# Reshaping a minibinder against ribosomal RNA large subunit methyltransferase H

The binder covers a surface formed by two target helices, their adjoining loops and part of a strand. Small and aliphatic side chains lie beside accessible backbone groups and a cluster of acidic residues. The target is ribosomal RNA large subunit methyltransferase H from an Acidiferrobacteraceae bacterium, and the binder is a helical protein of 66 residues.

Target sequence: MRVLVIAVGDRGPKWVTESCKTYANRLGKPWIIELKEISTERRGNNAHIGKIISAEGSRILAAIPNDYHIVALDQKGDQFTTEKLSDFFLQWTENSQNVAFLVGGPDGLSADVLEGADKVWALSQFTMASSVARLVIFEQIYRAISILRGLPYHRSSG

Starting binder: MTPEERRQLRKLLKRYVARYIVASEKGEPLPPDDAEALQAIAELLFGTRDLEEASRGLKRELEASQ

The predicted pose of the binder on its target:
């Protein structure tokens, strides 16, 4: 099965990108985990902000492959635990269901993106930079799938 | 068509419209399979394969639901 993380903005520091890649590579078959980055726009006056959010939303929606289950990550979404995410990954894996996790830009996800999602979840009540949010979701995917495999989570130093 | 089926088709229409917008920004045509899907969904929802007419239909439905 494929897991696609679609995130608005640049990757941030190189160590964030390398950490995401490390999480993806540790899992192996049958899971393929990918990151797709969506260009961000300059923030200007109020009219520009609404148009920017809409344009980012269109680029996100266009990037979702057919037949993917859609999880939008939004601060106002439902909270979840690693164990709950693991239960969903079991179901998705058994059904060969591909899944996309959507991470918005500085002003969040557009209404069209949120309306189109199958689930709207919150990583936390904290406000986070996009680069941090994508690292957190990659770690949570890794932990959730590790529970399915019965593998303990290991800290990188230990 | 049930209300839930109509809702799912509207969600799908928005995704194909988004693909059309992104392709237009690049000066590229929408791939033929996506173009056919877009027109077929527009016909199912609004009785037209004309994208401008379908776009107006979608806007009217969203406004009526407010």
């Amino acid at each position: 099965m494929r897991v696609l993380v679609i995130a608005v903005g640049d990757r941030g520091p190189k160590w964030v990108t390398e950490s995401c890649k490390t999480y993806a590579n540790r899992l192996g078959k049958p899971w393929i985990i990918e990151l797709k980055e969506i260009s961000t726009e300059r923030r200007g006056n109020n009219a520009h902000i609404g148009k920017i959010i809409s344009a980012e939303g269109s680029r996100i929606l266009a990037a979702i492959p057919n037949d993917y289950h859609i999880v939008a990550l939004d601060q106002k979404g439902d909270q979840f635990t690693t164990e709950k995410l693991s239960d969903f990954f079991l179901q998705w894996t058994e059904n060969s269901q591909n899944v996309a996790f959507l991470v918005g830009g500085p002003d969040g996800l557009s209404a069209d993106v949120l309306e189109g999602a199958d689930k709207v979840w919150a990583l936390s009540q904290f406000t986070m930079a996009s680069s941090v949010a994508r690292l957190v979701i990659f770690e949570q995917i890794y932990r959730a799938i590790s529970i399915l495999r019965g593998l303990p989570y290991h800290r990188s130093s230990g | 068509m049930t209300p839930e089926e109509r809702r799912q088709l509207r969600k799908l229409l928005k995704r194909y419209v988004a693909r059309y917008i992104v392709a237009s920004e690049k000066g590229e045509p929408l791939p033929p399979d996506d173009a056919e899907a877009l027109q077929a969904i527009a016909e199912l929802l609004f009785g037209t394969r004309d994208l401008e007419e379908a776009s107006r239909g979608l806007k009217r439905e969203l406004e009526a639901s407010q």

All structures and binding changes described here are computed predictions, not laboratory measurements.

Initially, the binder's first helix makes the main contacts. Its K11 forms a salt bridge with target D118, and its K14 with target D112 and E115. Binder R15 and R19 hydrogen-bond to the target loop from I64 to N66, while binder A18 and V22 rest against the target helix from S58 to A62.

## R7L/K14G/V22L

If R7L/K14G/V22L is applied to the starting binder, predicted binding goes down. Binder R7 originally grazes target E115, binder K14 pairs with two acids, and binder V22 fits against target R59 and A62. The candidate cannot be placed reliably, so its contacts are unknown. Glycine removes salt bridges and may loosen the helix, while leucine may crowd the valine's site, but these effects cannot be separated.

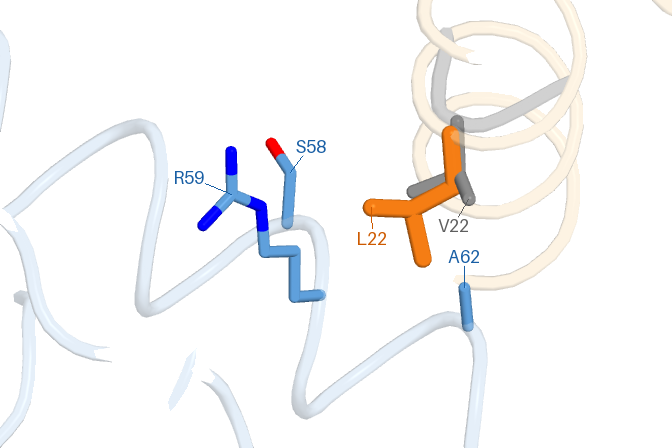
Binder V22L is overlaid on the earlier pose near target S58, R59 and A62, with the old side chain gray, the new one orange and target residues blue. Each close-up shows one of several predicted models, with close polar atoms joined by dashes; the text follows the consensus of the predictions, so the two can differ.

## E25Q/L62K

E25Q/L62K renders the binder neither stronger nor weaker in predicted binding. Binder position 25 gives up a glancing contact with target R59, and position 62, in the binder's third helix, brushes target D112 instead of E115. Binder Y16 gains a hydrogen bond to target N66 without evident net benefit. The starting design is retained.

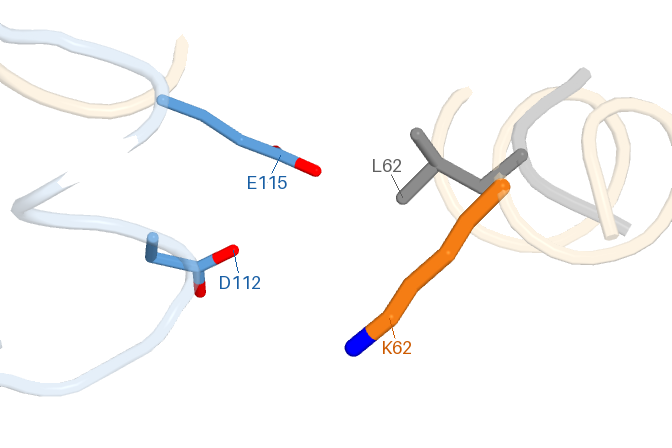
Binder L62K is shown with target D112 and E115.

## K11R/K14Y

Computationally, the candidate carrying K11R/K14Y binds comparably to the starting design. The arginine preserves packing against target G116 and the salt bridge to D118. The tyrosine exchanges two salt bridges for packing against target I52, D112 and E115. The pose shifts, bringing binder V17 and Y20 onto target I49 and binder I21 onto target S58, while binder R15 loses its packing against target I64. Gains and losses may cancel, and the pair is not adopted.

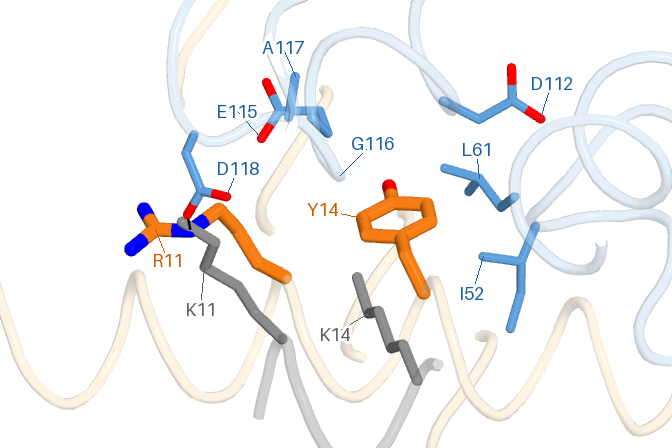
Binder K14Y and K11R appear with target I52, D112, E115, G116 and D118.

## R15K/R19H

If R15K/R19H is introduced, binding is expected to fall. Both arginines hydrogen-bond to the target backbone, and binder R19 also bonds to target N66. No dependable pose emerges with the replacements. Lysine and histidine probably lack the reach and hydrogen-bonding geometry of arginine, although either substitution could be responsible.

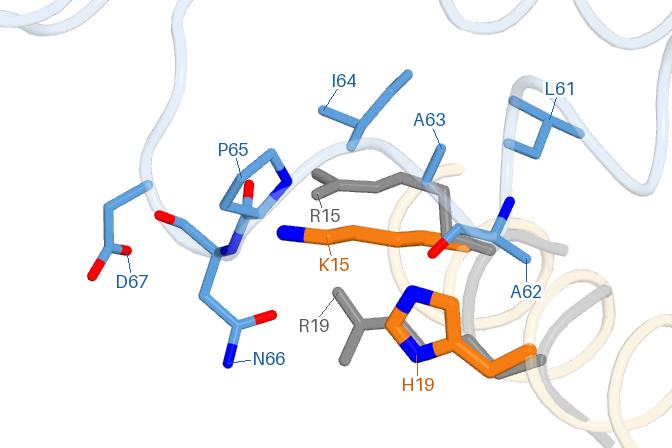
Binder R15K and R19H are overlaid on the earlier pose beside target L61 through D67.

## K11E

K11E renders the binder less potent in the prediction. The original lysine lies against target G116 and pairs with D118, whereas the candidate's placement is uncertain. Glutamate would set one negative charge beside another, so this single substitution suggests that charge pairing matters here.

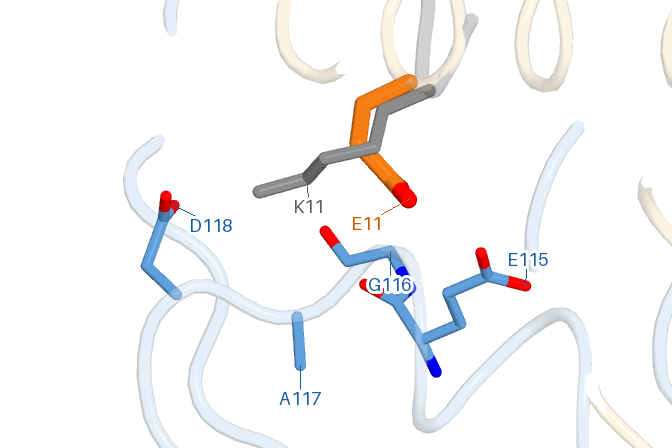
Binder K11E is overlaid on the earlier pose near target E115 through D118.

## L62N

Computationally, the L62N candidate binds about as well as the starting design, which remains in place. The leucine only skims target E115, and the asparagine makes no lasting contact. That light touch appears to contribute little.

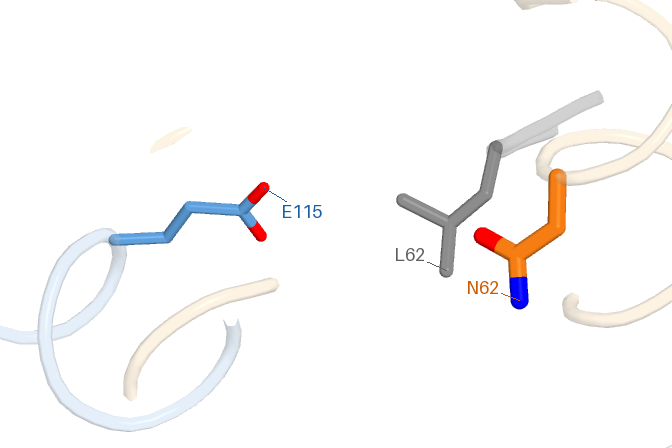
Binder L62N is shown beside target E115.

## Q8E/K14Y

If Q8E/K14Y is applied, predicted binding goes up, and this candidate becomes the best design so far. Tyrosine again replaces the salt bridges to target D112 and E115 with packing, and the pose shifts. Binder R15 stops packing against target I64 but gains a salt bridge to target D118 and a hydrogen bond to the G116 backbone. Binder Y20 settles on target I49.

Binder position 8, previously without a steady contact, now puts an acid near target D118, which is ordinarily unfavorable. The new contacts may outweigh that cost. Because K14Y gives no gain alongside K11R, the credit belongs to the present pair together.

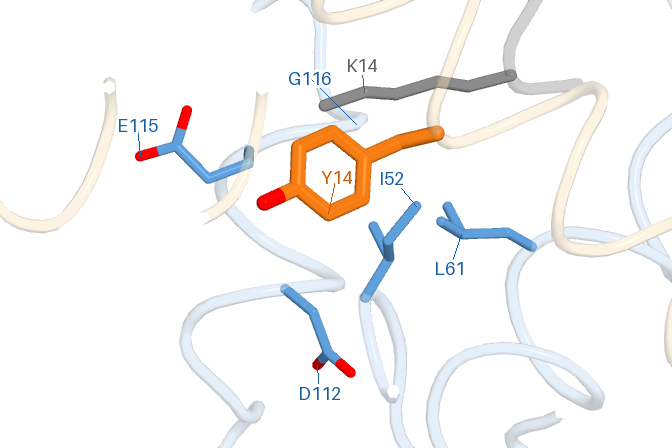
Binder K14Y appears with target I52, L61, D112, E115 and G116.

## I21T

I21T renders the binder more potent in the prediction and is carried forward. The isoleucine contacts target N46 and S58, whereas the threonine contacts target H48 and S58. Binder V17 also gains packing against target I53. Threonine keeps a branched shape but is smaller and more polar, which may suit these polar neighbors and let the helix sit closer.

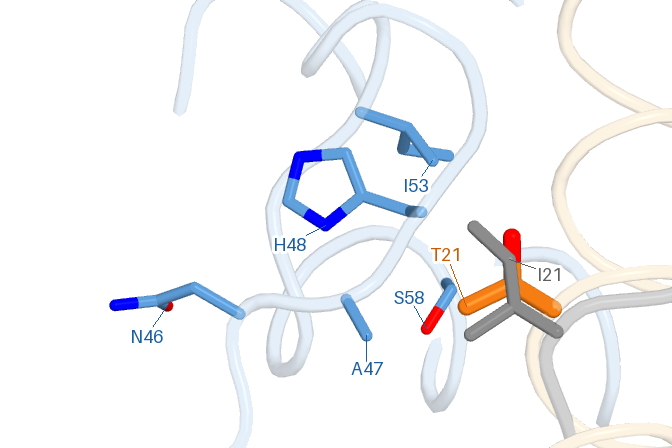
Binder I21T is shown among target N46, A47, H48, I53 and S58.

## R15Y/V22A/S55N

Computationally, R15Y/V22A/S55N compares very unfavorably with the best design so far and yields no trustworthy pose. Tyrosine cannot reproduce the salt bridge from binder R15 to target D118. Alanine offers less surface than valine to target S58, R59 and A62, and asparagine may fit poorly where binder S55 meets target I49 and I52. Any of these could contribute.

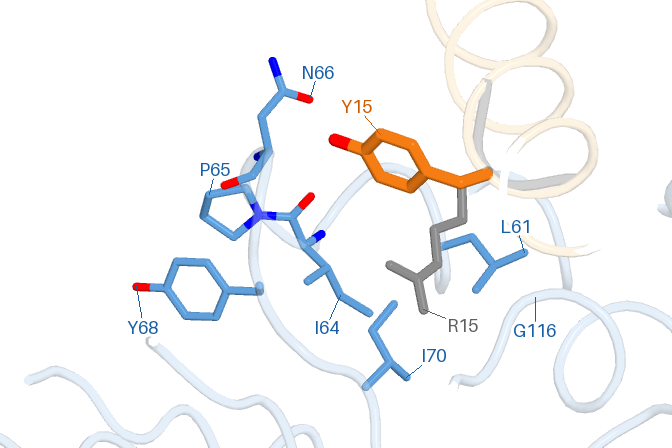
Binder R15Y is overlaid on the earlier pose near target I64, Y68, I70 and G116.

## R15E/Y20G/E52V

If R15E/Y20G/E52V is introduced, predicted binding drops steeply. An acid replaces the arginine paired with target D118, glycine removes the ring lying on target I49, and valine replaces a glutamate that grazes the same isoleucine. The new arrangement is unresolved, but charge repulsion and lost packing are plausible causes.

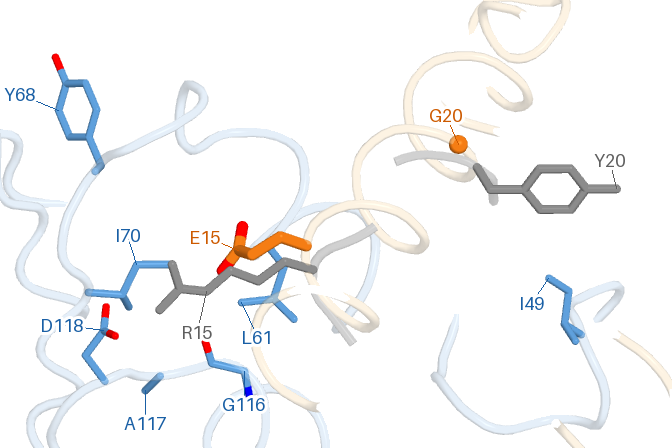
Binder R15E and Y20G are overlaid on the earlier pose with target I49, Y68, I70 and D118.

## T21I/K26A

T21I/K26A renders the binder weaker in modelled binding. The restored isoleucine touches target I53 and S58 in place of H48 and S58. Binder position 26 has no steady contact as either lysine or alanine. The result agrees with the earlier preference for threonine, though an indirect effect of K26A remains possible.

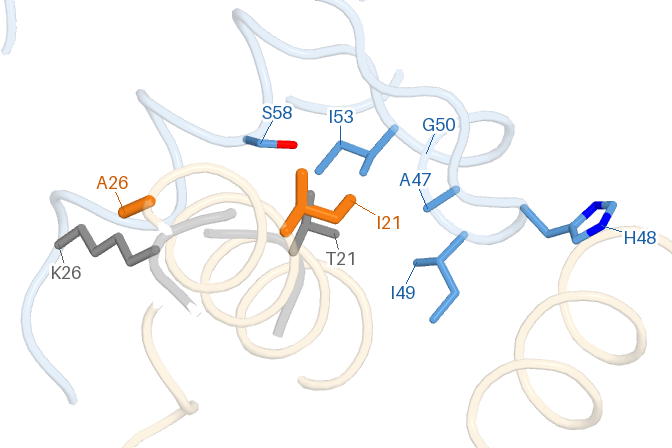
Binder T21I and K26A appear with target H48, I53 and S58.

## D34N/E52A

Computationally, the D34N/E52A candidate binds less well than the best design so far. Asparagine turns a faint contact with target N66 into a hydrogen bond, while alanine loses a faint contact with target I49. Binder T21 gains packing against target A47, and binder K11 loses it against target A117. These mixed changes do not clearly explain the decline.

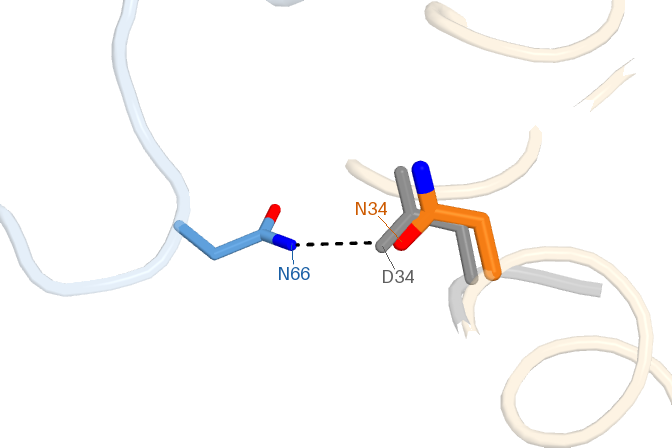
Binder D34N is shown beside target N66.

## R19E/K59F

If R19E/K59F is applied, binding is expected to fall sharply. Binder R19 lies against target A62 and hydrogen-bonds to N66, whereas binder K59 only brushes target G50. The candidate has no reliable placement. Losing the arginine seems the likelier cause, although neither substitution is tested alone.

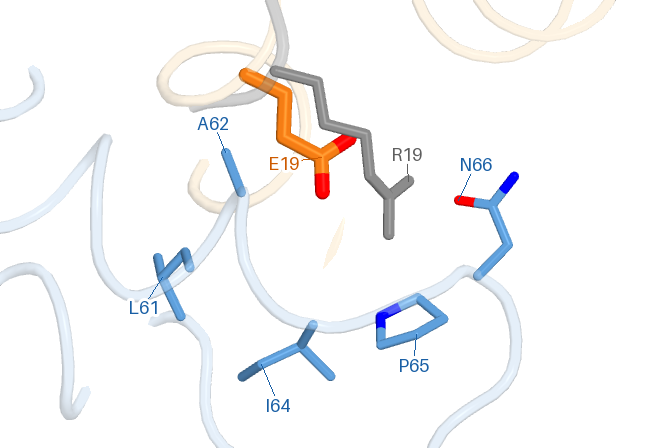
Binder R19E is overlaid on the earlier pose near target A62, I64 and N66.

## E25V/E52D

E25V/E52D renders the binder far less potent in the prediction, leaving its pose uncertain. Binder E25 makes only marginal contact with target N45, A55 and S58, as does binder E52 with target I49. Such light contacts do not account for so large a loss.

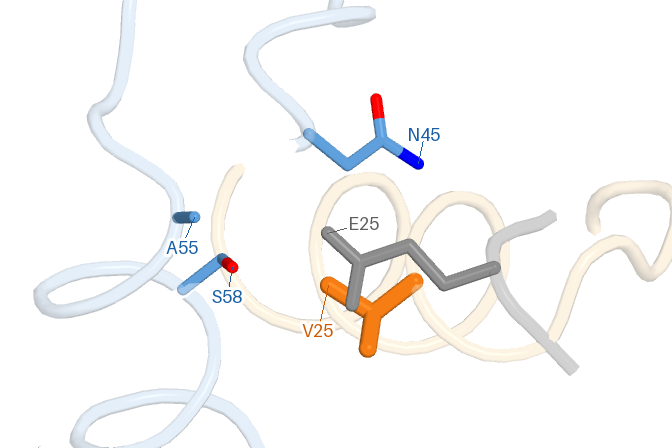
Binder E25V is overlaid on the earlier pose with target N45, A55 and S58.

## Y20N

Computationally, the Y20N candidate binds far worse than the best design so far. The tyrosine ring offers a broad surface to target I49, which a short, polar asparagine is unlikely to cover. No convincing pose remains after this one substitution, suggesting that the hydrophobic contact is important, although the ring may also support the binder's fold.

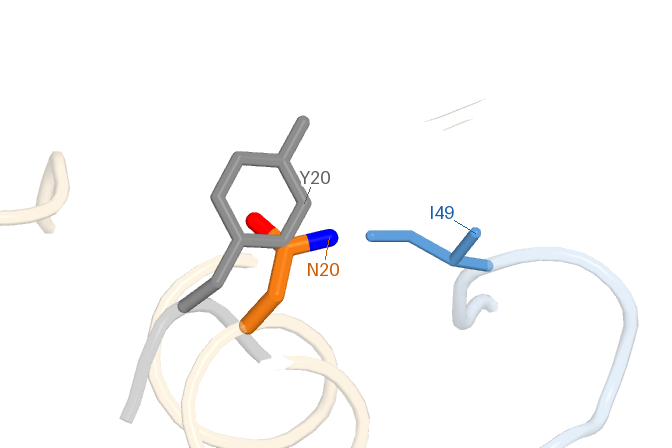
Binder Y20N is overlaid on the earlier pose beside target I49.

## L12R

If L12R is introduced, predicted binding goes down. Neither side chain makes steady contact with the target, so the interface offers no explanation. A charge here may disturb packing between the binder's own helices.

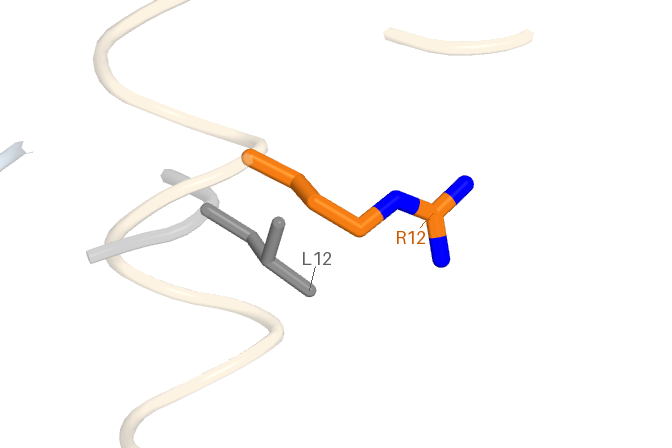
Binder L12R is shown with no target residue close enough to draw.

## K11R/Y20G

K11R/Y20G renders the binder much weaker in modelled binding, with no dependable pose. Binder K11 contacts target G116 through D118, and arginine preserves its salt bridge in the earlier K11R/K14Y candidate. Suspicion therefore falls on Y20G, which, like Y20N, takes the ring away from target I49.

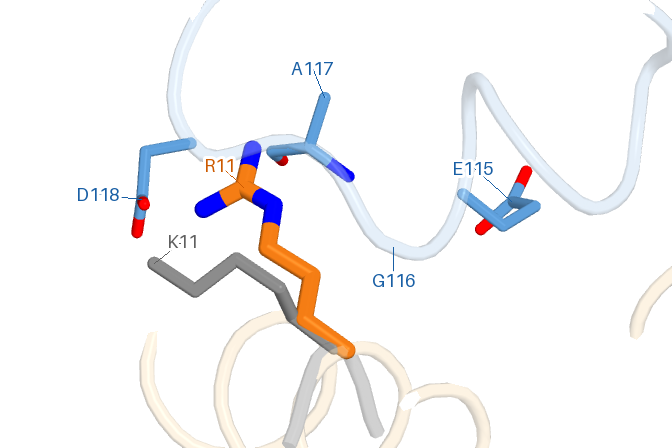
Binder K11R appears with target E115 through D118.

## L38G/L44K/E52S

Computationally, the L38G/L44K/E52S candidate binds far more favorably than the best design so far and replaces it. Positions 38 and 44, in the binder's second helix, make no steady target contact before or after, and the serine gives up a slight touch on target I49. Binder Y14 gains packing against target G116. Meanwhile, binder K11 loses packing against target A117 and D118, and binder R15 loses its hydrogen bond to the target Y68 backbone. These contacts do not explain the large gain, which may reflect an adjustment within the binder and cannot be assigned to one substitution.

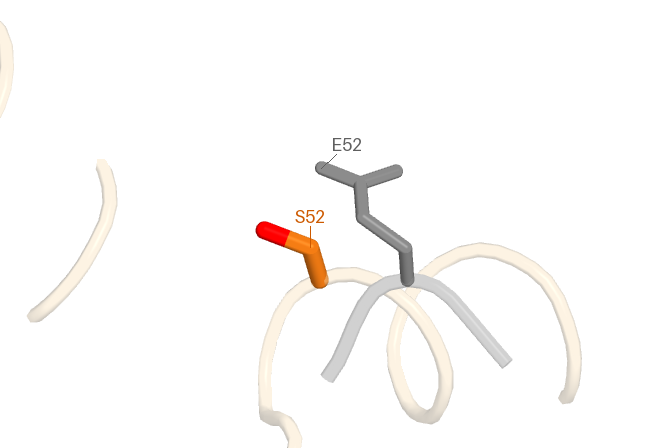
Binder E52S is shown with the old binder overlaid on the new pose and no target residue close enough to draw.

## The resulting design

The best design overall carries Q8E/K14Y/I21T/L38G/L44K/E52S. It has a confidently modelled interface and is predicted to bind far better than the start.

Final binder: MTPEERRELRKLLYRYVARYTVASEKGEPLPPDDAEAGQAIAEKLFGTRDLSEASRGLKRELEASQ

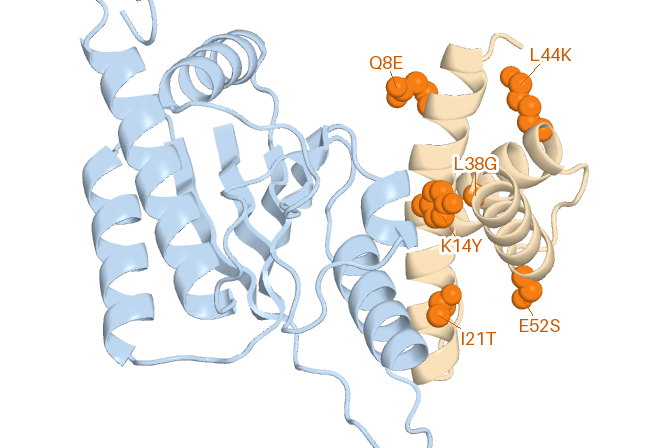
The whole complex shows the target in pale blue and the binder in pale orange, with side chains that differ from the start as orange spheres.

## What this target wants from a binder

The predictions favor an interface carried by the binder's first helix. Binder position 11 suits a positive side chain facing target D118. Tyrosine at binder position 14, adopted together with E8, lies across target D112, E115 and G116. Arginine is favored at binder positions 15 and 19, the former finally resting on target I70 and the latter hydrogen-bonding to target I64 and N66, though neither is varied alone.

Compact side chains, binder A18 and V22, fit the target helix from S58 to A62, and threonine is preferred to isoleucine at binder position 21. Binder Y20 is worth retaining because every candidate that replaces it fares far worse, even though it is not among the final design's main contacts. Binder position 62 tolerates polar replacements in the starting design.

The predictions disfavor acids at binder positions 11, 15 and 19, small residues at 20, and arginine at 12. They also favor G38, K44 and S52 as a set, showing that binder positions without steady target contacts deserve attention too.